# Reviewing a minibinder against ureidoglycolate lyase

A phenylalanine in a loop marked this site on ureidoglycolate lyase from Bacillota, a surface built mostly from loops and rich in proline and glycine.

Target sequence: MRTIKLEPLTVEAFAPFGSFTDVMNPSGPHLCGEFHTFYRDGARHFSDGQLPMGFSPLVVKNHGYRVDSVEYHTHSCEGIMPINDDAVLHVTPAGGAPDTTATKAFLVPKGTIVSLYPGVYHLTPLPRHEAELHALVVLPERAYANDFALVELDEESAFEIEV

Starting 82-residue minibinder: MIEELAGLSEEEQRRVIRELGQQFLRRSPNFAELYPQFSRLMSELAEAAMKHFTSEESARLQRFVGEVYEEVADQLEERDAQ

Folding the sequences together gives this model.
């Protein structure tokens, strides 16, 4: 079983897996009004446009950082924003059987939304410090029923995230 | 078609994605017509990746699509501003 070290979320490191933007400390292109600043399109969320987008709360109990299965969706990016805690998020590039030698684990600060490319292997984000993580998930409605695949990892591919 | 990217060099893969993006721009009178083509391309790429691409190829191809989309969206905005 492999060990993967948790790393900071940076634009360069995350680029193979998707995009992200910090809601509390935004940067980048923006439009200003007298009473607001709008930071446009900091994270990009592709979807094939077949279904309405759902905004779904997710609650994840702390259960350690051993990973023996991953999931993916092919018709949309997946948006994930931790709310009450920083999150531990593992990602593996799309393609065939998941290649966990290419897996990275990122610390996603609370208030940062990530958007994962379609097909990128992942699983529910994990709380970093709290007993449970509350996160917002953005996927087309009913993706759990119509655009979901779960892949079990064999012993060689399974990993533990070192925080 | 998209599976034909498998095994090509990084430079060739980037060139093909950029050419596709320019084709989408030429066909699209506005952003509402442009965006679905890129979204569809990304979904098709993800599905093809499950059968035809290495993880390294998948990662860079998805990155190339994102980069080209931004370039083409900017070009459309400039075109519309004239």
């Amino acid at each position: 079983m492999r060990t993967i070290k948790l790393e900071p979320l940076t634009v360069e490191a995350f680029a193979p897996f998707g995009s992200f933007t910090d809601v509390m400390n935004p940067s980048g292109p923006h439009l200003c009004g007298e009473f607001h600043t709008f930071y446009r399109d900091g994270a990009r969320h592709f979807s094939d446009g077949q279904l309405p987008m759902g905004f779904s709360p997710l609650v994840v109990k702390n259960h350690g950082y051993r990973v023996d299965s991953v999931e993916y969706h092919t018709h949309s990016c997946e948006g994930i924003m931790p709310i009450n805690d920083d999150a531990v998020l593992h990602v593996t590039p799309a393609g065939g059987a998941p290649d966990t030698t290419a897996t990275k684990a990122f610390l996603v600060p609370k208030g940062t939304i990530v958007s994962l490319y379609p097909g990128v292997y992942h699983l529910t984000p994990l709380p970093r410090h709290e007993a449970e993580l509350h996160a917002l998930v953005v996927l087309p409605e009913r993706a759990y029923a119509n655009d979901f695949a779960l892949v079990e990892l064999d012993e060689e591919s399974a990993f533990e995230i070192e925080v | 078609m998209i599976e034909e990217l498998a095994g090509l060099s990084e430079e060739e893969q980037r060139r093909v994605i950029r050419e596709l993006g320019q084709q989408f721009l030429r066909r699209s009178p506005n952003f509402a017509e442009l965006y679905p083509q890129f979204s569809r391309l990304m979904s098709e790429l993800a599905e093809a990746a499950m059968k035809h691409f290495t993880s390294e190829e998948s990662a860079r191809l998805q990155r190339f699509v994102g980069e080209v989309y931004e370039e083409v969206a900017d070009q459309l905005e400039e075109r519309d501003a004239q």

All structures and outcomes described here came from computation, and none was measured experimentally. The binder met the target with its second and third helices. Each variant was made from, and compared with, the best design so far, called the reference.

## Polar contacts on helix 2

The first variant combined S39I and E47S. Binder Ser39 had hydrogen-bonded to the backbone of target Ser47, while Glu47 lay against target Thr74 and hydrogen-bonded to His75. Put simply, the pair was predicted to make the binder stick less tightly. No reliable bound structure emerged. Losing polar anchors was a plausible cause, but neither mutation could be blamed alone.

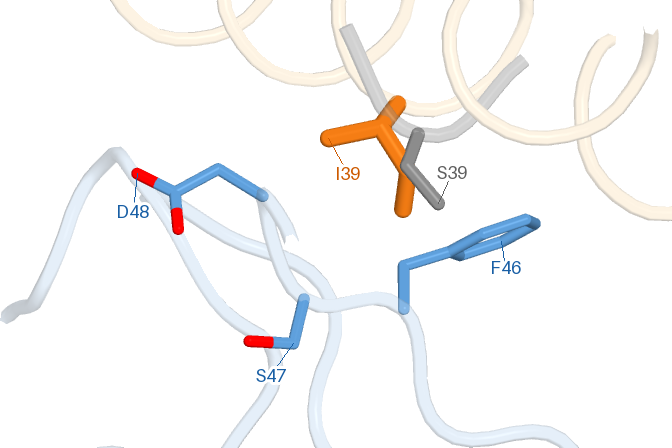
S39I near target Phe46, Ser47 and Asp48, with the old side chain gray, the new one orange and target residues blue. These views use one predicted model apiece and draw its polar contacts as dashes; only those that persist from model to model count as bonds in the text.

## Helix 3 and the loop before it

A59V and Q62M came together. Binder Ala59 had rested on target Pro16 and Pro93, while Gln62 touched target Tyr117 and hydrogen-bonded to the Pro118 backbone. The result was predicted to be a far poorer binder than the reference, and it could not be placed with confidence. Crowding at the prolines, a lost hydrogen bond or both may have been responsible.

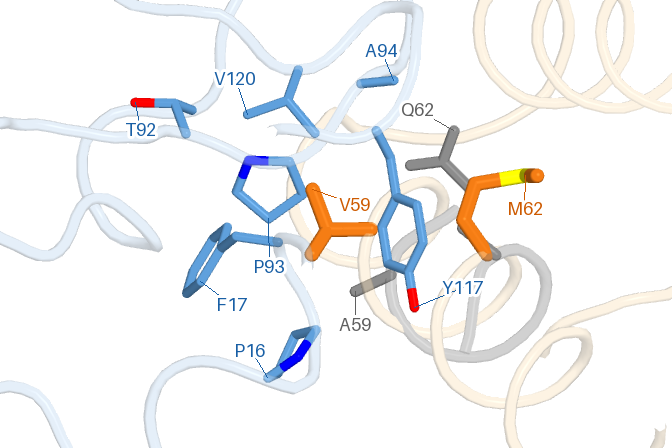
Q62M and A59V laid onto the earlier pose, near target Pro16, Pro93 and Tyr117.

Q62N alone shortened that glutamine by one carbon and kept its amide. Introducing it increased predicted affinity, and it became the reference. Asn62 still touched target Tyr117, but now lay against Pro16 and hydrogen-bonded to that residue's backbone instead. Binder Phe38, Ser55 and Arg63 gained packing against target Phe46, Asp99 and Ala15, respectively, while Ala49 lost a backbone hydrogen bond to target Gly96. The shorter amide may have let the helices settle more snugly.

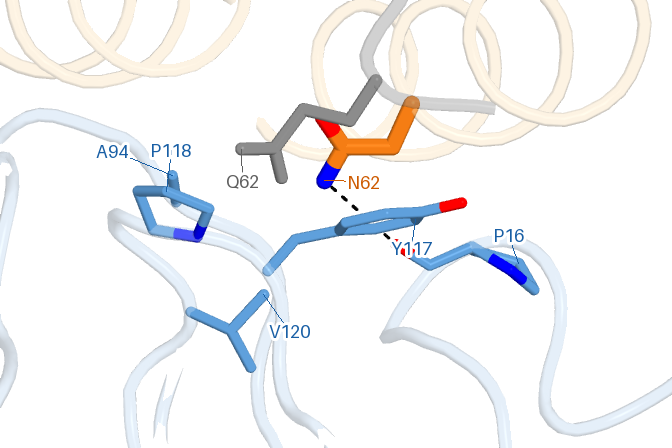
Q62N near target Pro16, Tyr117 and Pro118.

F53V changed a binder loop residue that only grazed target Gly95. In the model, it made the binder stick far less tightly, leaving no dependable pose. So faint a contact did not explain the loss; the ring may have supported the binder's own fold.

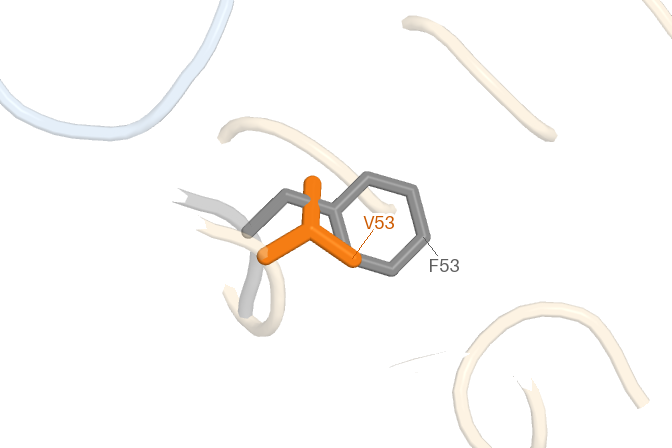
F53V, with no target residue close enough to draw.

## Around target Phe46

Y69F removed the hydroxyl from a helix 3 tyrosine that lay against target Arg44 and Phe46. Predicted binding was on par with the reference, which stayed unchanged. Phe69 kept both contacts, suggesting that the ring was what mattered. Relative to the reference, binder Met50 gained a backbone hydrogen bond with target Gly96, and Ala59 gained contact with target Pro16.

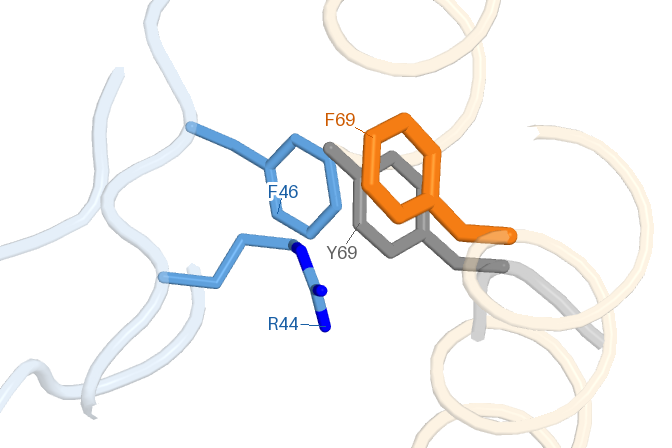
Y69F beside target Arg44 and Phe46.

P36G replaced a helix 2 proline that had no lasting contact with the target. Introducing it increased computed affinity, and it was carried forward. Gly36 made no lasting contact either. The Met50 and Ala59 contacts seen with Y69F appeared again, but they had brought no benefit there. Removing proline's constraint on the helix was a possible explanation.

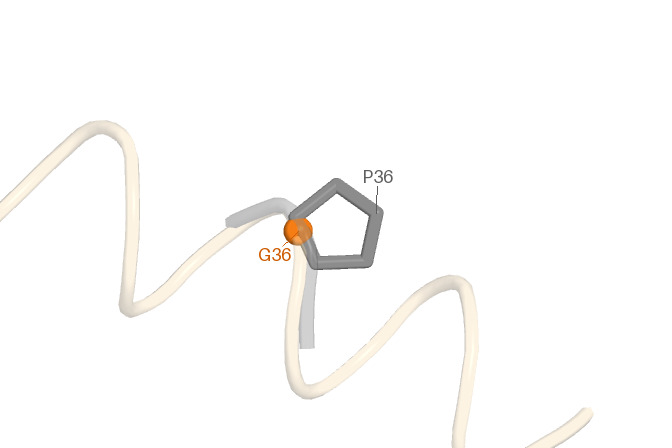
P36G, with no target residue close enough to draw.

## The alanine and proline patches

R63V changed a helix 3 arginine resting on target Ala15 and Pro16. Put simply, it was predicted to make the binder stick more tightly, and it joined the reference. Val63 kept both contacts, although binder Ala59 lost touch with target Pro16. A compact nonpolar side chain probably suited this small hydrophobic patch better than a long, charged one.

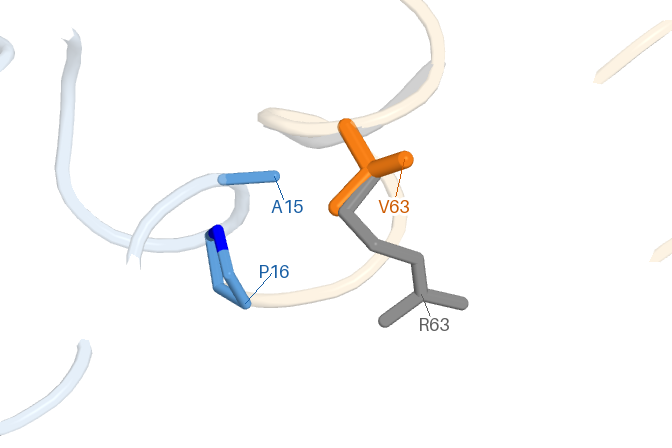
R63V beside target Ala15 and Pro16.

V63M then replaced that valine over the same patch. This was expected to be a far poorer binder than the reference. Met63 still touched target Ala15 and Pro16, and binder Ser43 gained a hydrogen bond to target His75, so the contacts did not explain the drop. Like arginine, methionine may have been too long and flexible here.

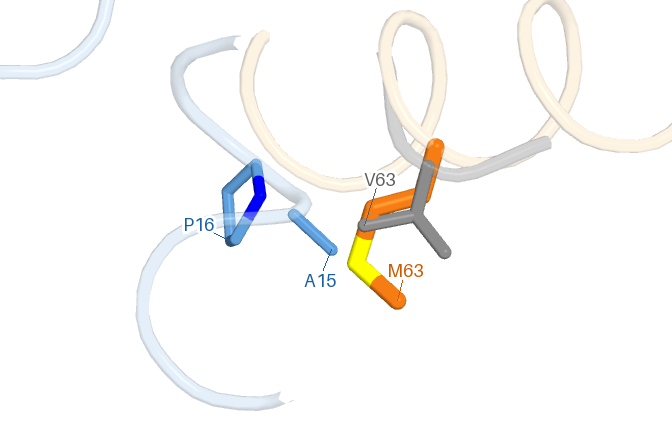
V63M beside target Ala15 and Pro16.

A49N altered the helix 2 alanine that sat against target Ala94. Introducing it sharply decreased predicted affinity. No trustworthy pose resulted, but the larger, polar side chain probably lacked room against the target loop.

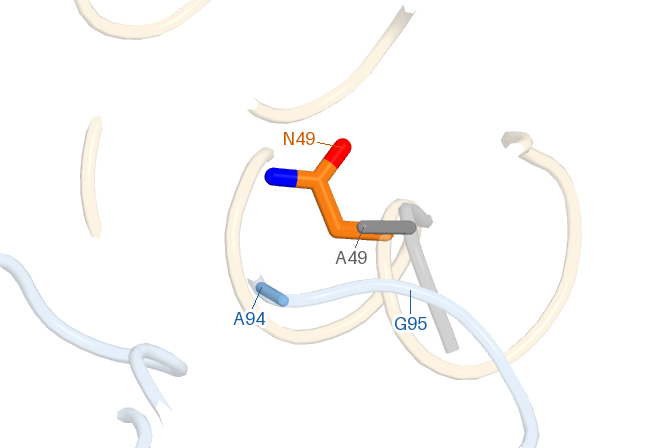
A49N near target Ala94 and Gly95.

A59L enlarged the helix 3 alanine that touched target Pro93. The binder was predicted to stick far less tightly, and its placement became uncertain. Together with the earlier pair containing A59V, this suggested that the prolines left room for only a small residue.

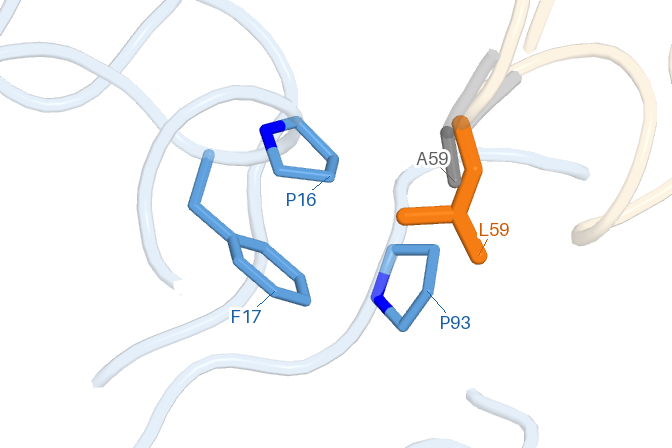
A59L near target Pro16, Phe17 and Pro93.

## Hydrogen bonds and charges along both helices

Y35W and E47F were tried together on helix 2. Tyr35 had hydrogen-bonded to the backbones of target His45 and Ser47 and leaned on Phe46, while binder Glu47 met target Thr74 and His75. The variant was predicted to be a poorer binder than the reference. Trp35 and Phe47 still touched target Phe46 and Thr74, respectively, but the hydrogen bonds were gone. Their loss was a likely cost, although the two mutations were not separated.

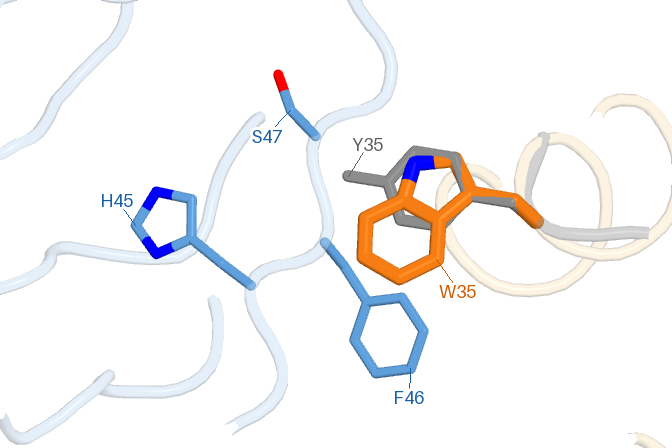
Y35W beside target His45, Phe46 and Ser47.

E77R reversed the charge of a helix 3 residue that just brushed target Arg40. Introducing it left predicted affinity about the same, and it was not kept. Arg77 put a like charge near that arginine, apparently tolerable at the edge of the interface.

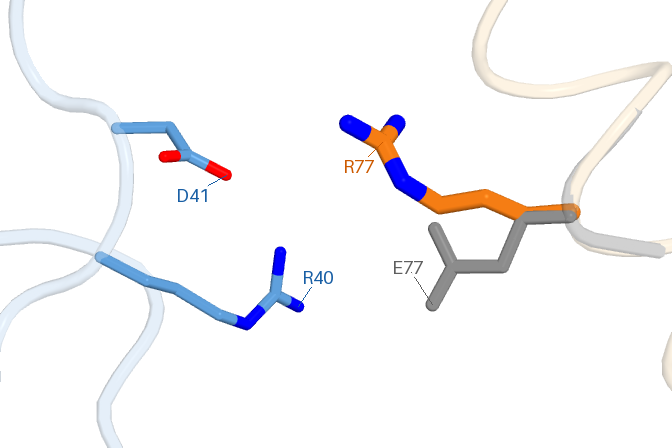
E77R near target Arg40 and Asp41.

S55N changed a helix 3 serine that touched target Pro93 and Asp99 and hydrogen-bonded to the latter. In the model, it made the binder stick less tightly. Asn55 kept the packing but exchanged the Asp99 bond for bonds to the backbones of target Pro93, Ala94 and Ala97. Binder Ala49 regained its bond to target Gly96, while Met50 lost contact with target Gly95 and Ser58 lost its bond to target Ala94. The new hydrogen bonds apparently did not repay what was displaced.

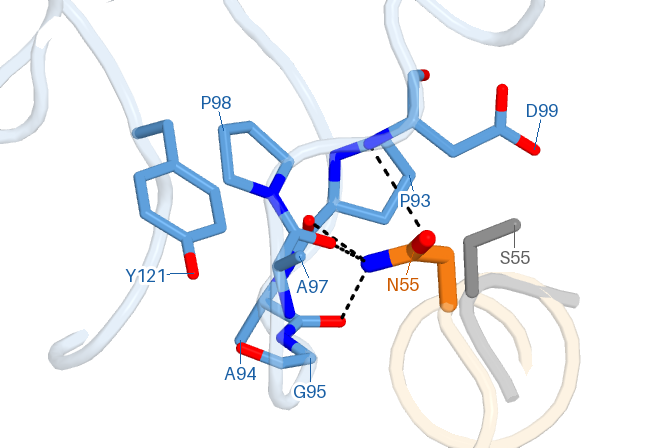
S55N near target Pro93, Ala94, Ala97 and Asp99.

## Around target Thr74

E47Q neutralized the binder glutamate that touched target Thr74 and hydrogen-bonded to His75. Computed binding was on par with the reference, so Glu47 stayed. Gln47 kept only the Thr74 contact, and binder Ser43 took up a bond to target His75, perhaps compensating. The charge seemed dispensable.

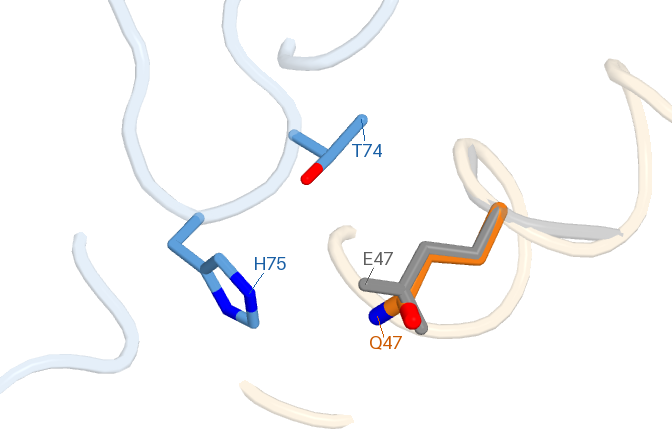
E47Q beside target Thr74 and His75.

A46V enlarged a helix 2 alanine nestled against target Thr74 and Pro118. Introducing it decreased predicted affinity. Val46 additionally reached target Gly119, and binder Asp74 formed a salt bridge with target Arg40. However, binder Tyr35 lost its bond to target His45, and Ser39 and Met42 lost packing against target Ser47 and Pro118, respectively. The added bulk probably nudged helix 2 out of position.

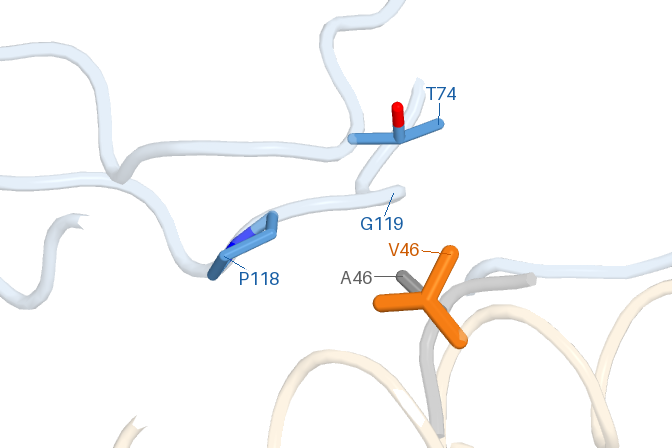
A46V beside target Thr74, Pro118 and Gly119.

A49W put a large aromatic ring in place of the binder alanine touching target Ala94. Put simply, the binder was predicted to stick far less tightly. As with asparagine, no convincing pose emerged, again suggesting a shortage of space.

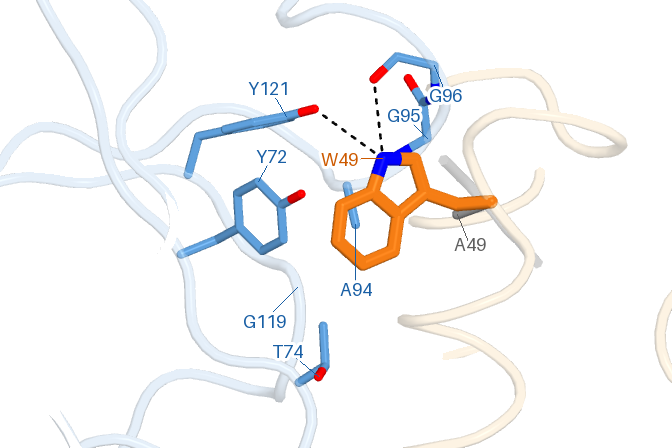
A49W near target Tyr72, Ala94, Gly95 and Tyr121.

E47I and V65A changed the binder glutamate at target Thr74 and His75, along with a helix 3 valine that made no consistent target contact. The pair was predicted to give a better binder than the reference, and both were kept. Ile47 only skimmed those two target residues, and Ala65 made no consistent contact. Binder Ser43 gained a bond to target His75 and Ala59 regained target Pro16, while binder Ala46 and Ser58 lost packing against target Thr74 and Ala94, respectively. The helices may have reseated, but neither mutation could be credited alone.

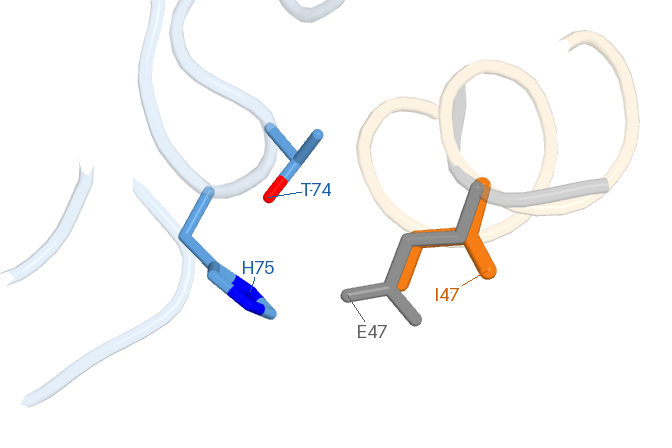
E47I beside target Thr74 and His75.

## The whole interface

The best design carried P36G, E47I, Q62N, R63V and V65A. It was predicted to bind far better than the start, with a confidently modelled interface.

Final sequence: MIEELAGLSEEEQRRVIRELGQQFLRRSPNFAELYGQFSRLMSELAIAAMKHFTSEESARLNVFAGEVYEEVADQLEERDAQ

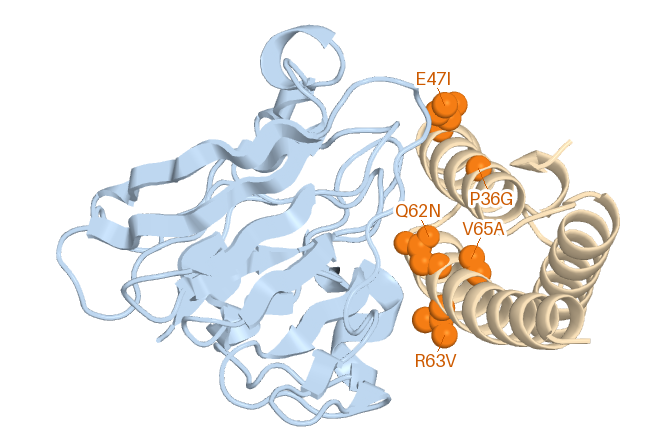
The final complex, with the target pale blue, the binder pale orange and side chains that differ from the start as orange spheres.

The predictions favored a binder that covered the target's nonpolar surfaces and offered hydrogen bonds to its loop backbones. Binder Tyr35, Phe38, Met42 and an aromatic ring at 69 surrounded target Phe46, while binder Met50 lay among target Tyr72, Ala94 and Tyr121. Tyr35, Asn62 and the binder's serines at 39, 43, 55 and 58 supplied hydrogen bonds, and Glu70 paired with target Arg44. Positions 38, 42, 43, 50, 58 and 70 were never varied, so their roles rested on modelled contacts alone.

Where the helices approached the target closely, the predictions favored compact side chains: alanine at binder positions 46, 49 and 59, serine at 55, asparagine at 62 and valine at 63. Glycine was preferred to proline at 36, and position 47 needed no charge. The changes to avoid were enlarging those alanines, lengthening residues 55 or 63, shrinking the loop's Phe53 and, less certainly, removing the hydroxyls of Tyr35 and Ser39.